Designing a minibinder for the RRM domain of NELF-E

The target is the RRM domain of human Negative elongation factor E (NELF-E).

Target sequence: NTLYVYGEDMTPTLLRGAFSPFGNIIDLSMDPPRNCAFVTYEKMESADQAVAELNGTQVESVQLKVNIARK

Starting binder sequence: SQQLRQEVWRLFEQVIRILRQIERIVEEGGDPQEIQRLIQQILRIFRQAMRVARNSARLKQPVKNHIRMVIEFVRELGVASEEEENQLEQLIQQ

None of these binders was made or tested, so every structure and binding effect described here is a computed prediction.

Candidate 1. What does Ile16Ala, in the binder's first helix, do to the starting design? Prediction: It greatly weakens binding. Ile16 rests against Gly17 and Glu60 of the target, whereas the alanine version has no reliable bound arrangement. Glycine lacks a side chain and leaves room for a partner to come close, and alanine is probably too small to fill that space. The starting design remains the parent sequence, the best so far and the basis for the next replacement.

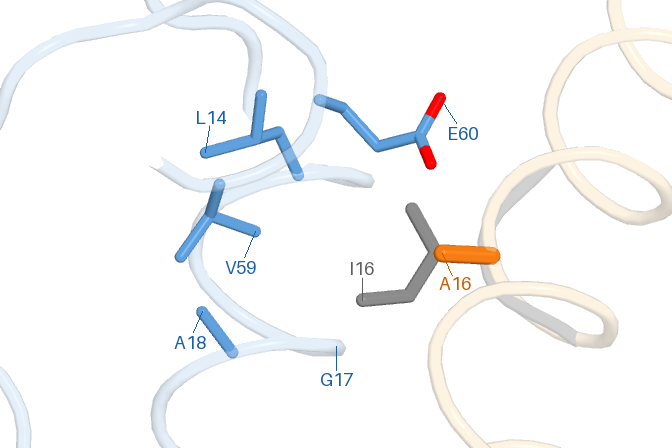
Ile16Ala overlaid on the parent's pose near target Leu14, Gly17, Ala18, Val59 and Glu60, with the old side chain in gray, the new one in orange and target residues in blue. In every panel, a dashed line is a polar contact in that particular model; the text follows the consensus of the predictions, so the two can differ.

Candidate 2. How does Glu23Tyr, further along the first helix, affect binding? Prediction: The effect is strongly negative. Glu23 touches the target's Thr13 and hydrogen bonds to it, but with tyrosine the binder cannot be placed on the target with any certainty. A carboxylate is a good acceptor for a threonine hydroxyl, and a bulky, neutral ring is unlikely to reproduce that pairing. Glu23 stays.

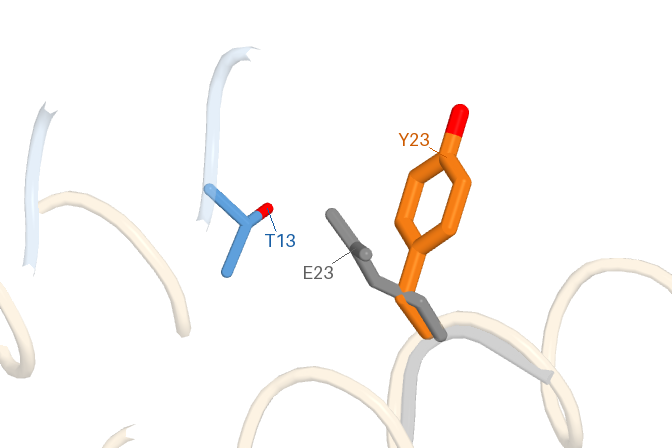
Glu23Tyr overlaid on the parent's pose beside target Thr13.

Candidate 3. What follows from His66Arg, in the binder's third helix? Prediction: A large loss. His66 lies against the target's Gly17 and forms hydrogen bonds to its backbone and to Ser20. The arginine version yields no dependable complex. A compact ring may suit this close approach to the target helix better than a long, charged chain, so the replacement is dropped.

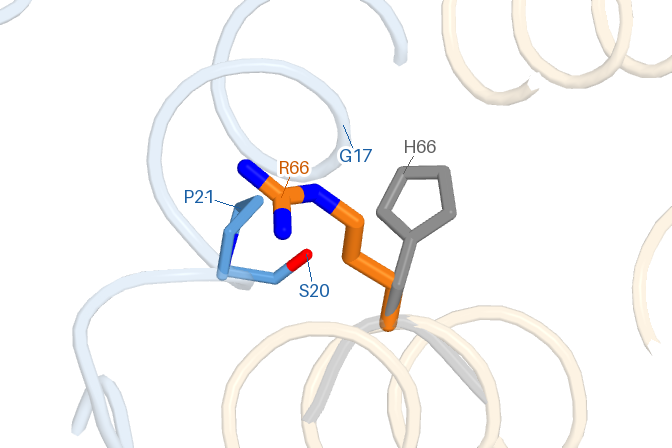
His66Arg overlaid on the parent's pose, with target Gly17, Ser20 and Pro21.

Candidate 4. How does the neighboring replacement Asn65Lys fare? Prediction: It comes out far behind. The binder's Asn65 sits against the target's Pro21 and hydrogen bonds to its backbone. With lysine, it is unclear how the two proteins would meet. The short amide probably has the right reach for that backbone, while lysine carries its polar group much further out. The parent sequence is retained.

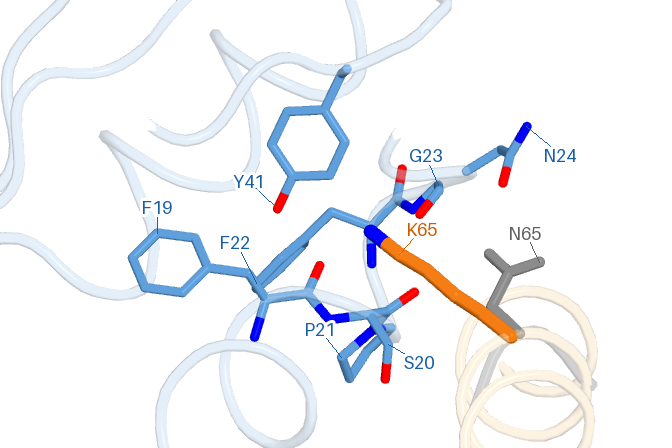
Asn65Lys overlaid on the parent's pose, with target residues Phe19 to Asn24 and Tyr41.

Candidate 5. What happens with Phe12Leu, in the first helix? Prediction: Binding is sharply reduced. Phe12 leans on the target's Pro21, and the leucine version has no well-defined position on the target. Aromatic faces pair well with proline rings, which suggests that hydrophobic character alone is not enough here. Phe12 is kept.

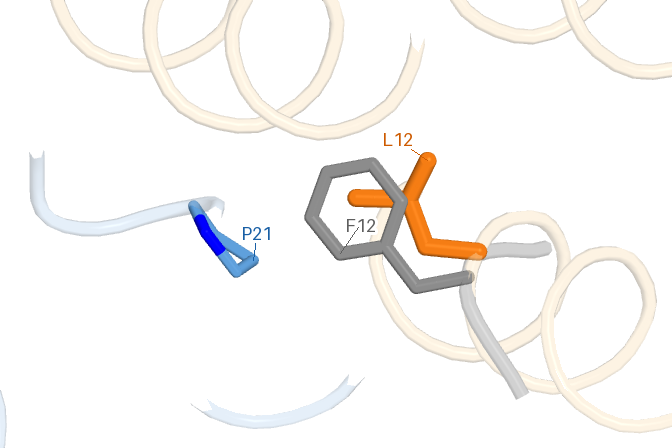
Phe12Leu overlaid on the parent's pose next to target Pro21.

Candidate 6. What is the effect of Leu59Tyr, in the third helix? Prediction: Binding is improved. Neither leucine nor tyrosine at this binder position makes a consistent contact with the target, so direct contacts do not explain the result. Elsewhere, the binder's Trp9, which lies against target Pro21 and Phe22 in the starting design, now also reaches Ala18 and Leu54. Tyrosine may act indirectly by adjusting how the binder's helices sit together. This candidate becomes the parent sequence.

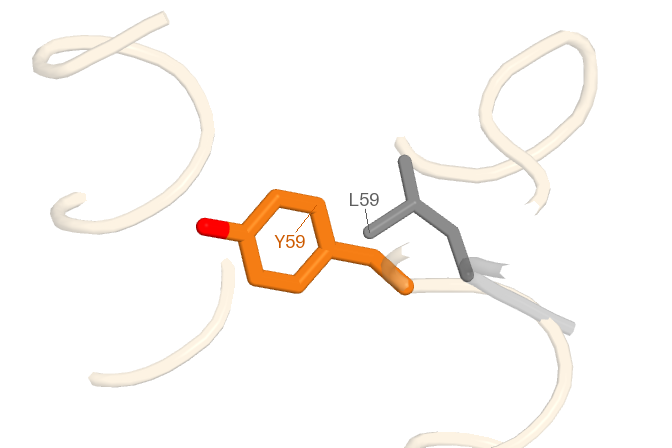
Leu59Tyr in the binder, with no target residue near enough to be drawn.

Candidate 7. With Tyr59 in place, what does Leu19Tyr in the first helix do? Prediction: It weakens binding considerably. Like leucine, the tyrosine touches the target's Thr13, and it adds a hydrogen bond to the backbone of Gly17. Binder Arg20 also gains a salt bridge with target Glu60, and binder His66 a contact with Pro21. However, binder Trp9 loses target Ala18 and Pro21, and binder Glu13 loses target Val59. The larger ring may shift the first helix, giving up nonpolar contacts worth more than the new ones. Leu19 remains.

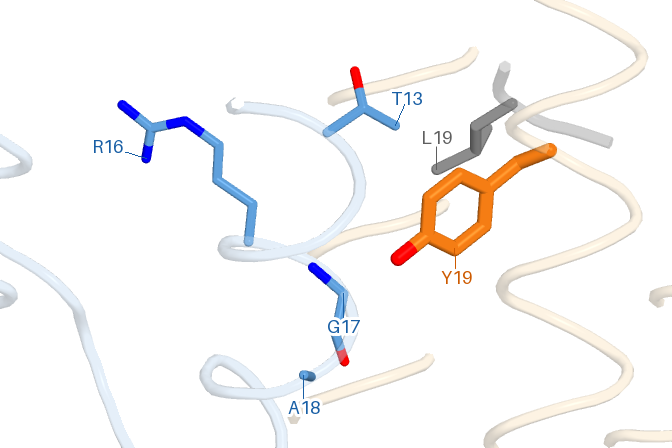
Leu19Tyr with target Thr13, Arg16, Gly17 and Ala18.

Candidate 8. Where does Met69Glu, in the third helix, stand against the parent sequence? Prediction: Far behind. Both side chains lie against the target's Arg16 and Ser20, but glutamate forms no salt bridge with that arginine. Binder His66 loses its hydrogen bond to Ser20, while contacts appear from binder Ile16 to Ala18 and His66 to Pro21, along with the salt bridge from Arg20 to Glu60. A plausible reason for the loss is that an unpaired charge is costly to bury where methionine offered a nonpolar surface. The replacement is discarded.

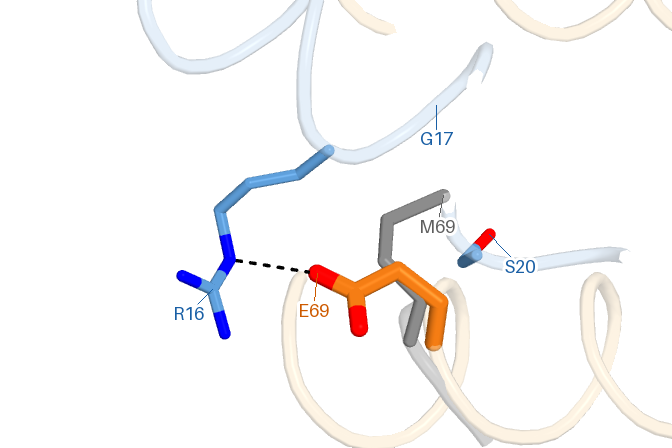
Met69Glu with target Arg16, Gly17 and Ser20.

Candidate 9. How does Ile16Leu, an exchange of isomers in the first helix, turn out? Prediction: The effect is strongly negative. Leucine keeps the contact with target Glu60 but meets Thr13 and Leu14 instead of Gly17. Binder Trp9 loses Ala18 and Leu54, and binder Glu13 loses Val59, although binder Glu76 gains a salt bridge with target Arg16. Taken with the alanine result, this suggests that the site needs both the bulk of isoleucine and its branching close to the backbone. Ile16 is retained.

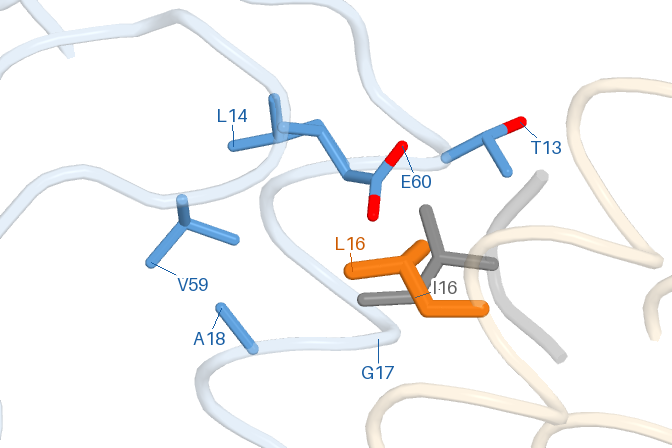
Ile16Leu among target Thr13, Leu14, Gly17, Ala18, Val59 and Glu60.

Candidate 10. What comes of Leu19Ala, in the same helix? Prediction: Binding is greatly reduced. Alanine only grazes the target's Thr13, where leucine made a proper contact. Binder His66 gives up its hydrogen bond to Ser20 and gains a contact with Pro21, and the salt bridge from binder Arg20 to Glu60 again accompanies a predicted loss. Since a larger and a smaller residue both fall behind, position 19 appears to need a medium-sized hydrophobic side chain. The parent sequence stands.

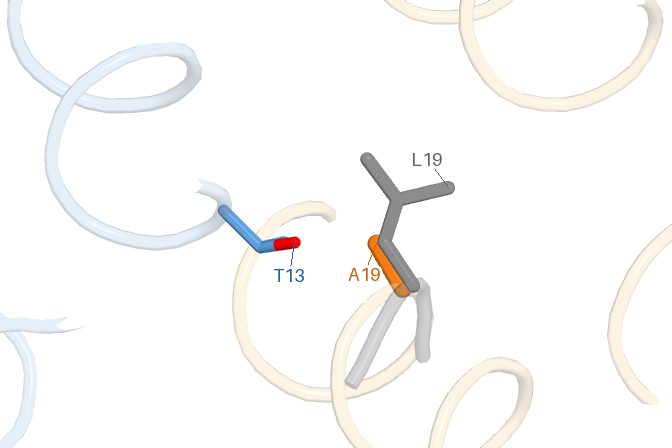
Leu19Ala beside target Thr13.

Candidate 11. What does Arg17Lys, which keeps a positive charge in the first helix, do to binding? Prediction: It weakens binding, though less severely than the earlier losses. The binder's Arg17 both touches the target's Glu60 and forms a salt bridge with it, whereas lysine only touches it. Arginine's longer reach and broad guanidinium group probably make that charge pair easier to form. Arg17 stays.

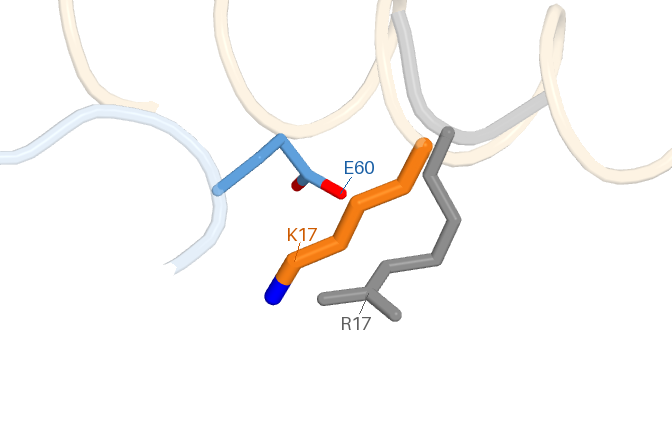
Arg17Lys beside target Glu60.

Candidate 12. How does Glu23Asn, in the first helix, compare with the parent sequence? Prediction: It brings a large loss. Glutamate hydrogen bonds to the target's Thr13, and the asparagine version produces no trustworthy complex. Asparagine can form hydrogen bonds too, but it is shorter and uncharged, so it may fall short of the hydroxyl or hold it too loosely. It is not carried forward.

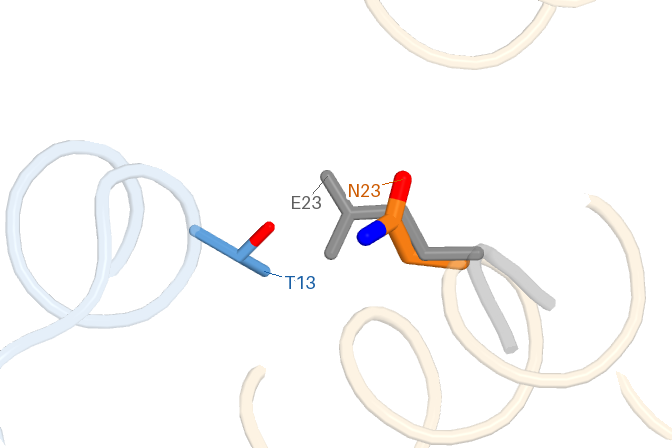
Glu23Asn beside target Thr13.

Candidate 13. What is the result of Pro62Arg, in the third helix? Prediction: It greatly strengthens binding. The binder's proline touched only the target's Pro21. Arginine keeps that contact, extends to Phe22 and Glu53, and forms a salt bridge with Glu53. Further along the helix, binder Glu72 and Glu76 gain salt bridges with target Arg16. Arginine seems well matched to this site, with a hydrocarbon stem for the nonpolar rings and a charged tip for the acid beyond them. Removing a proline may also make the helix more regular. The parent sequence now carries Leu59Tyr + Pro62Arg.

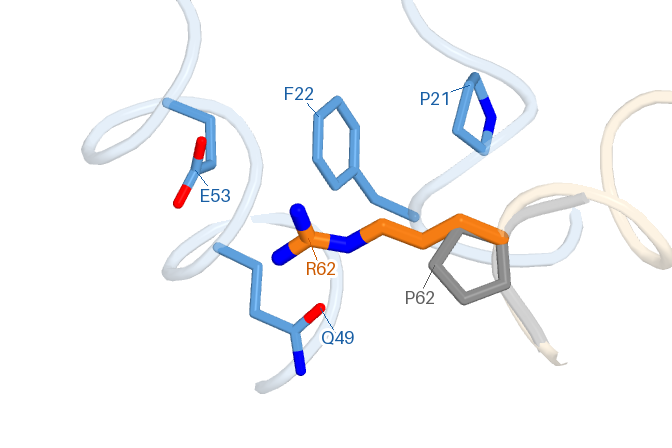
Pro62Arg with target Pro21, Phe22, Gln49 and Glu53.

Candidate 14. On this new parent sequence, what does Asn65Phe in the third helix do? Prediction: The effect is strongly negative. Asparagine provides a contact with the target's Pro21 and a hydrogen bond to its backbone, while the phenylalanine version has no settled binding arrangement. The ring cannot donate that bond and may crowd the site. Together with the lysine result, this points to a need for a short polar side chain, and Asn65 is kept.

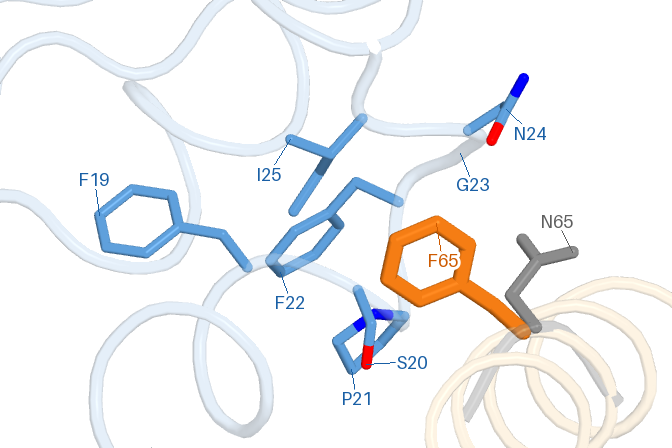
Asn65Phe overlaid on the parent's pose, with target residues Phe19 to Ile25.

Candidate 15. How does Glu23His, in the first helix, fare? Prediction: It comes out far behind. In place of a complex with glutamate hydrogen bonded to the target's Thr13, there is no convincing placement of the binder. Tyrosine, asparagine and histidine can all form hydrogen bonds, yet each gives a large predicted loss. Glutamate's reach, its negative charge or both probably matter, and it stays.

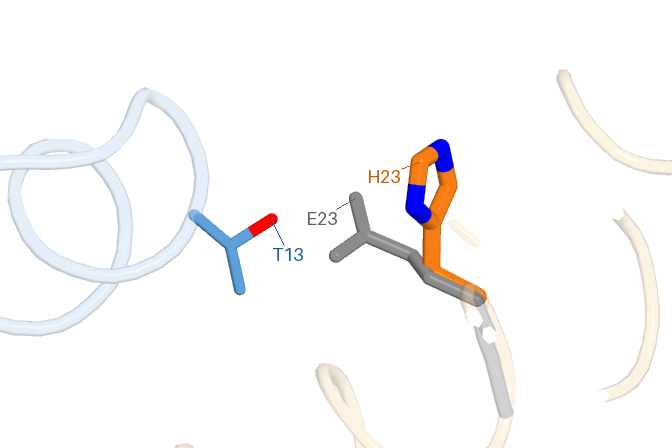
Glu23His overlaid on the parent's pose beside target Thr13.

Candidate 16. What happens to binding with His66Phe, in the third helix? Prediction: It is improved. Phenylalanine gives up histidine's hydrogen bonds to the target's Gly17 backbone and Ser20, but it remains against Gly17 and also touches Pro21. Those bonds are evidently dispensable in this design. Given the earlier predicted loss with arginine, the site seems to favor a flat ring, and a nonpolar one may cover the glycine and proline best. His66Phe joins the parent sequence.

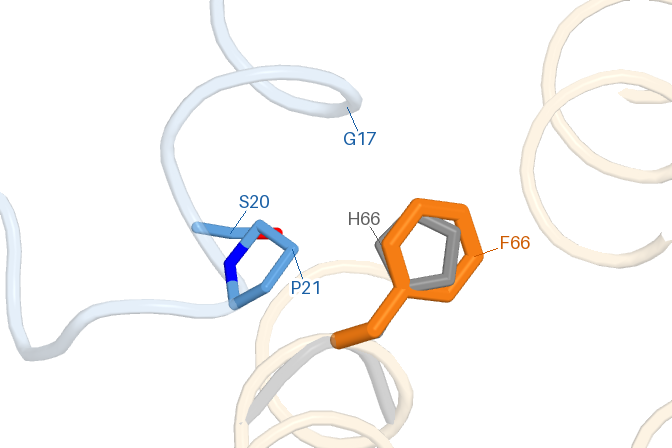
His66Phe with target Gly17, Ser20 and Pro21.

Candidate 17. What does Glu76Asp, further along the third helix, change? Prediction: Binding is essentially unchanged. The binder's Glu76 forms a salt bridge with the target's Arg16, while the shorter aspartate has no lasting contact with the target. The bridge from binder Glu72 to Arg16 disappears as well. These charge pairs seem to contribute little, perhaps because water competes for them. With no predicted gain, the parent sequence keeps Glu76.

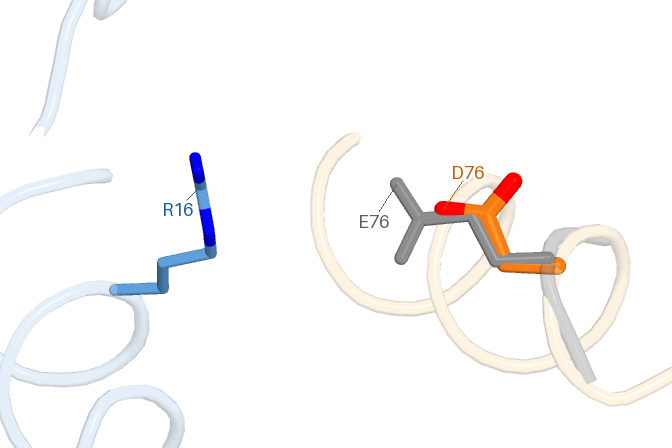
Glu76Asp with target Arg16.

The best design overall is candidate 16, which carries Leu59Tyr + Pro62Arg + His66Phe. It comes out far ahead of the starting design in the prediction, and its modelled interface is well defined.

Final binder sequence: SQQLRQEVWRLFEQVIRILRQIERIVEEGGDPQEIQRLIQQILRIFRQAMRVARNSARYKQRVKNFIRMVIEFVRELGVASEEEENQLEQLIQQ

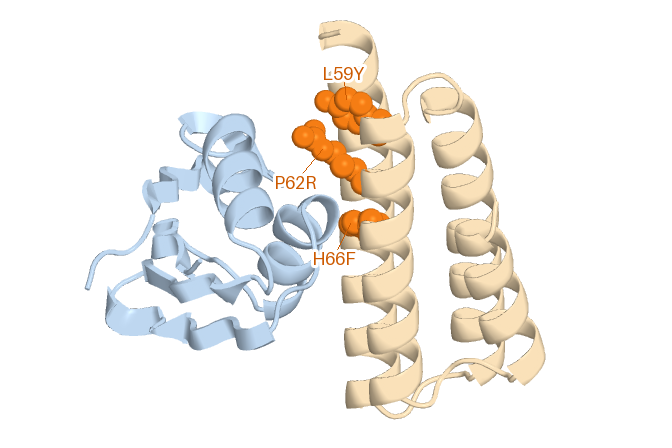
The whole final complex, with the target in pale blue, the binder in pale orange and the side chains that differ from the start as orange spheres.

What does this target want from a binder? The predictions favor close, mostly nonpolar cover over the target's helical stretch from Thr13 to Phe22, supplied by the binder's first and third helices. They favor aromatic rings at binder positions 12 and 66 against Pro21, isoleucine at 16 against Gly17, leucine at 19 against Thr13, and methionine over glutamate at 69. Binder Trp9 spans Ala18, Pro21, Phe22 and Leu54 and looks central, although it was never replaced. Tyrosine is preferred to leucine at binder position 59, apparently for an indirect reason.

Around that core, the predictions favor polar side chains of the right reach: binder Glu23 for Thr13, Asn65 for the Pro21 backbone, Arg17 for Glu60 and Arg62 for Glu53. Binder Arg5 also pairs with Glu53 but was not varied, and the salt bridges to target Arg16 appear to matter little.

The predictions argue against resizing or reshaping the side chains at binder positions 12, 16 and 19, against arginine at 66 or glutamate at 69, and against giving up Glu23, Asn65 or Arg17. They also caution against judging a replacement by its hydrogen bonds alone, since Leu19Tyr adds such bonding for a large predicted loss and His66Phe removes it for a predicted gain.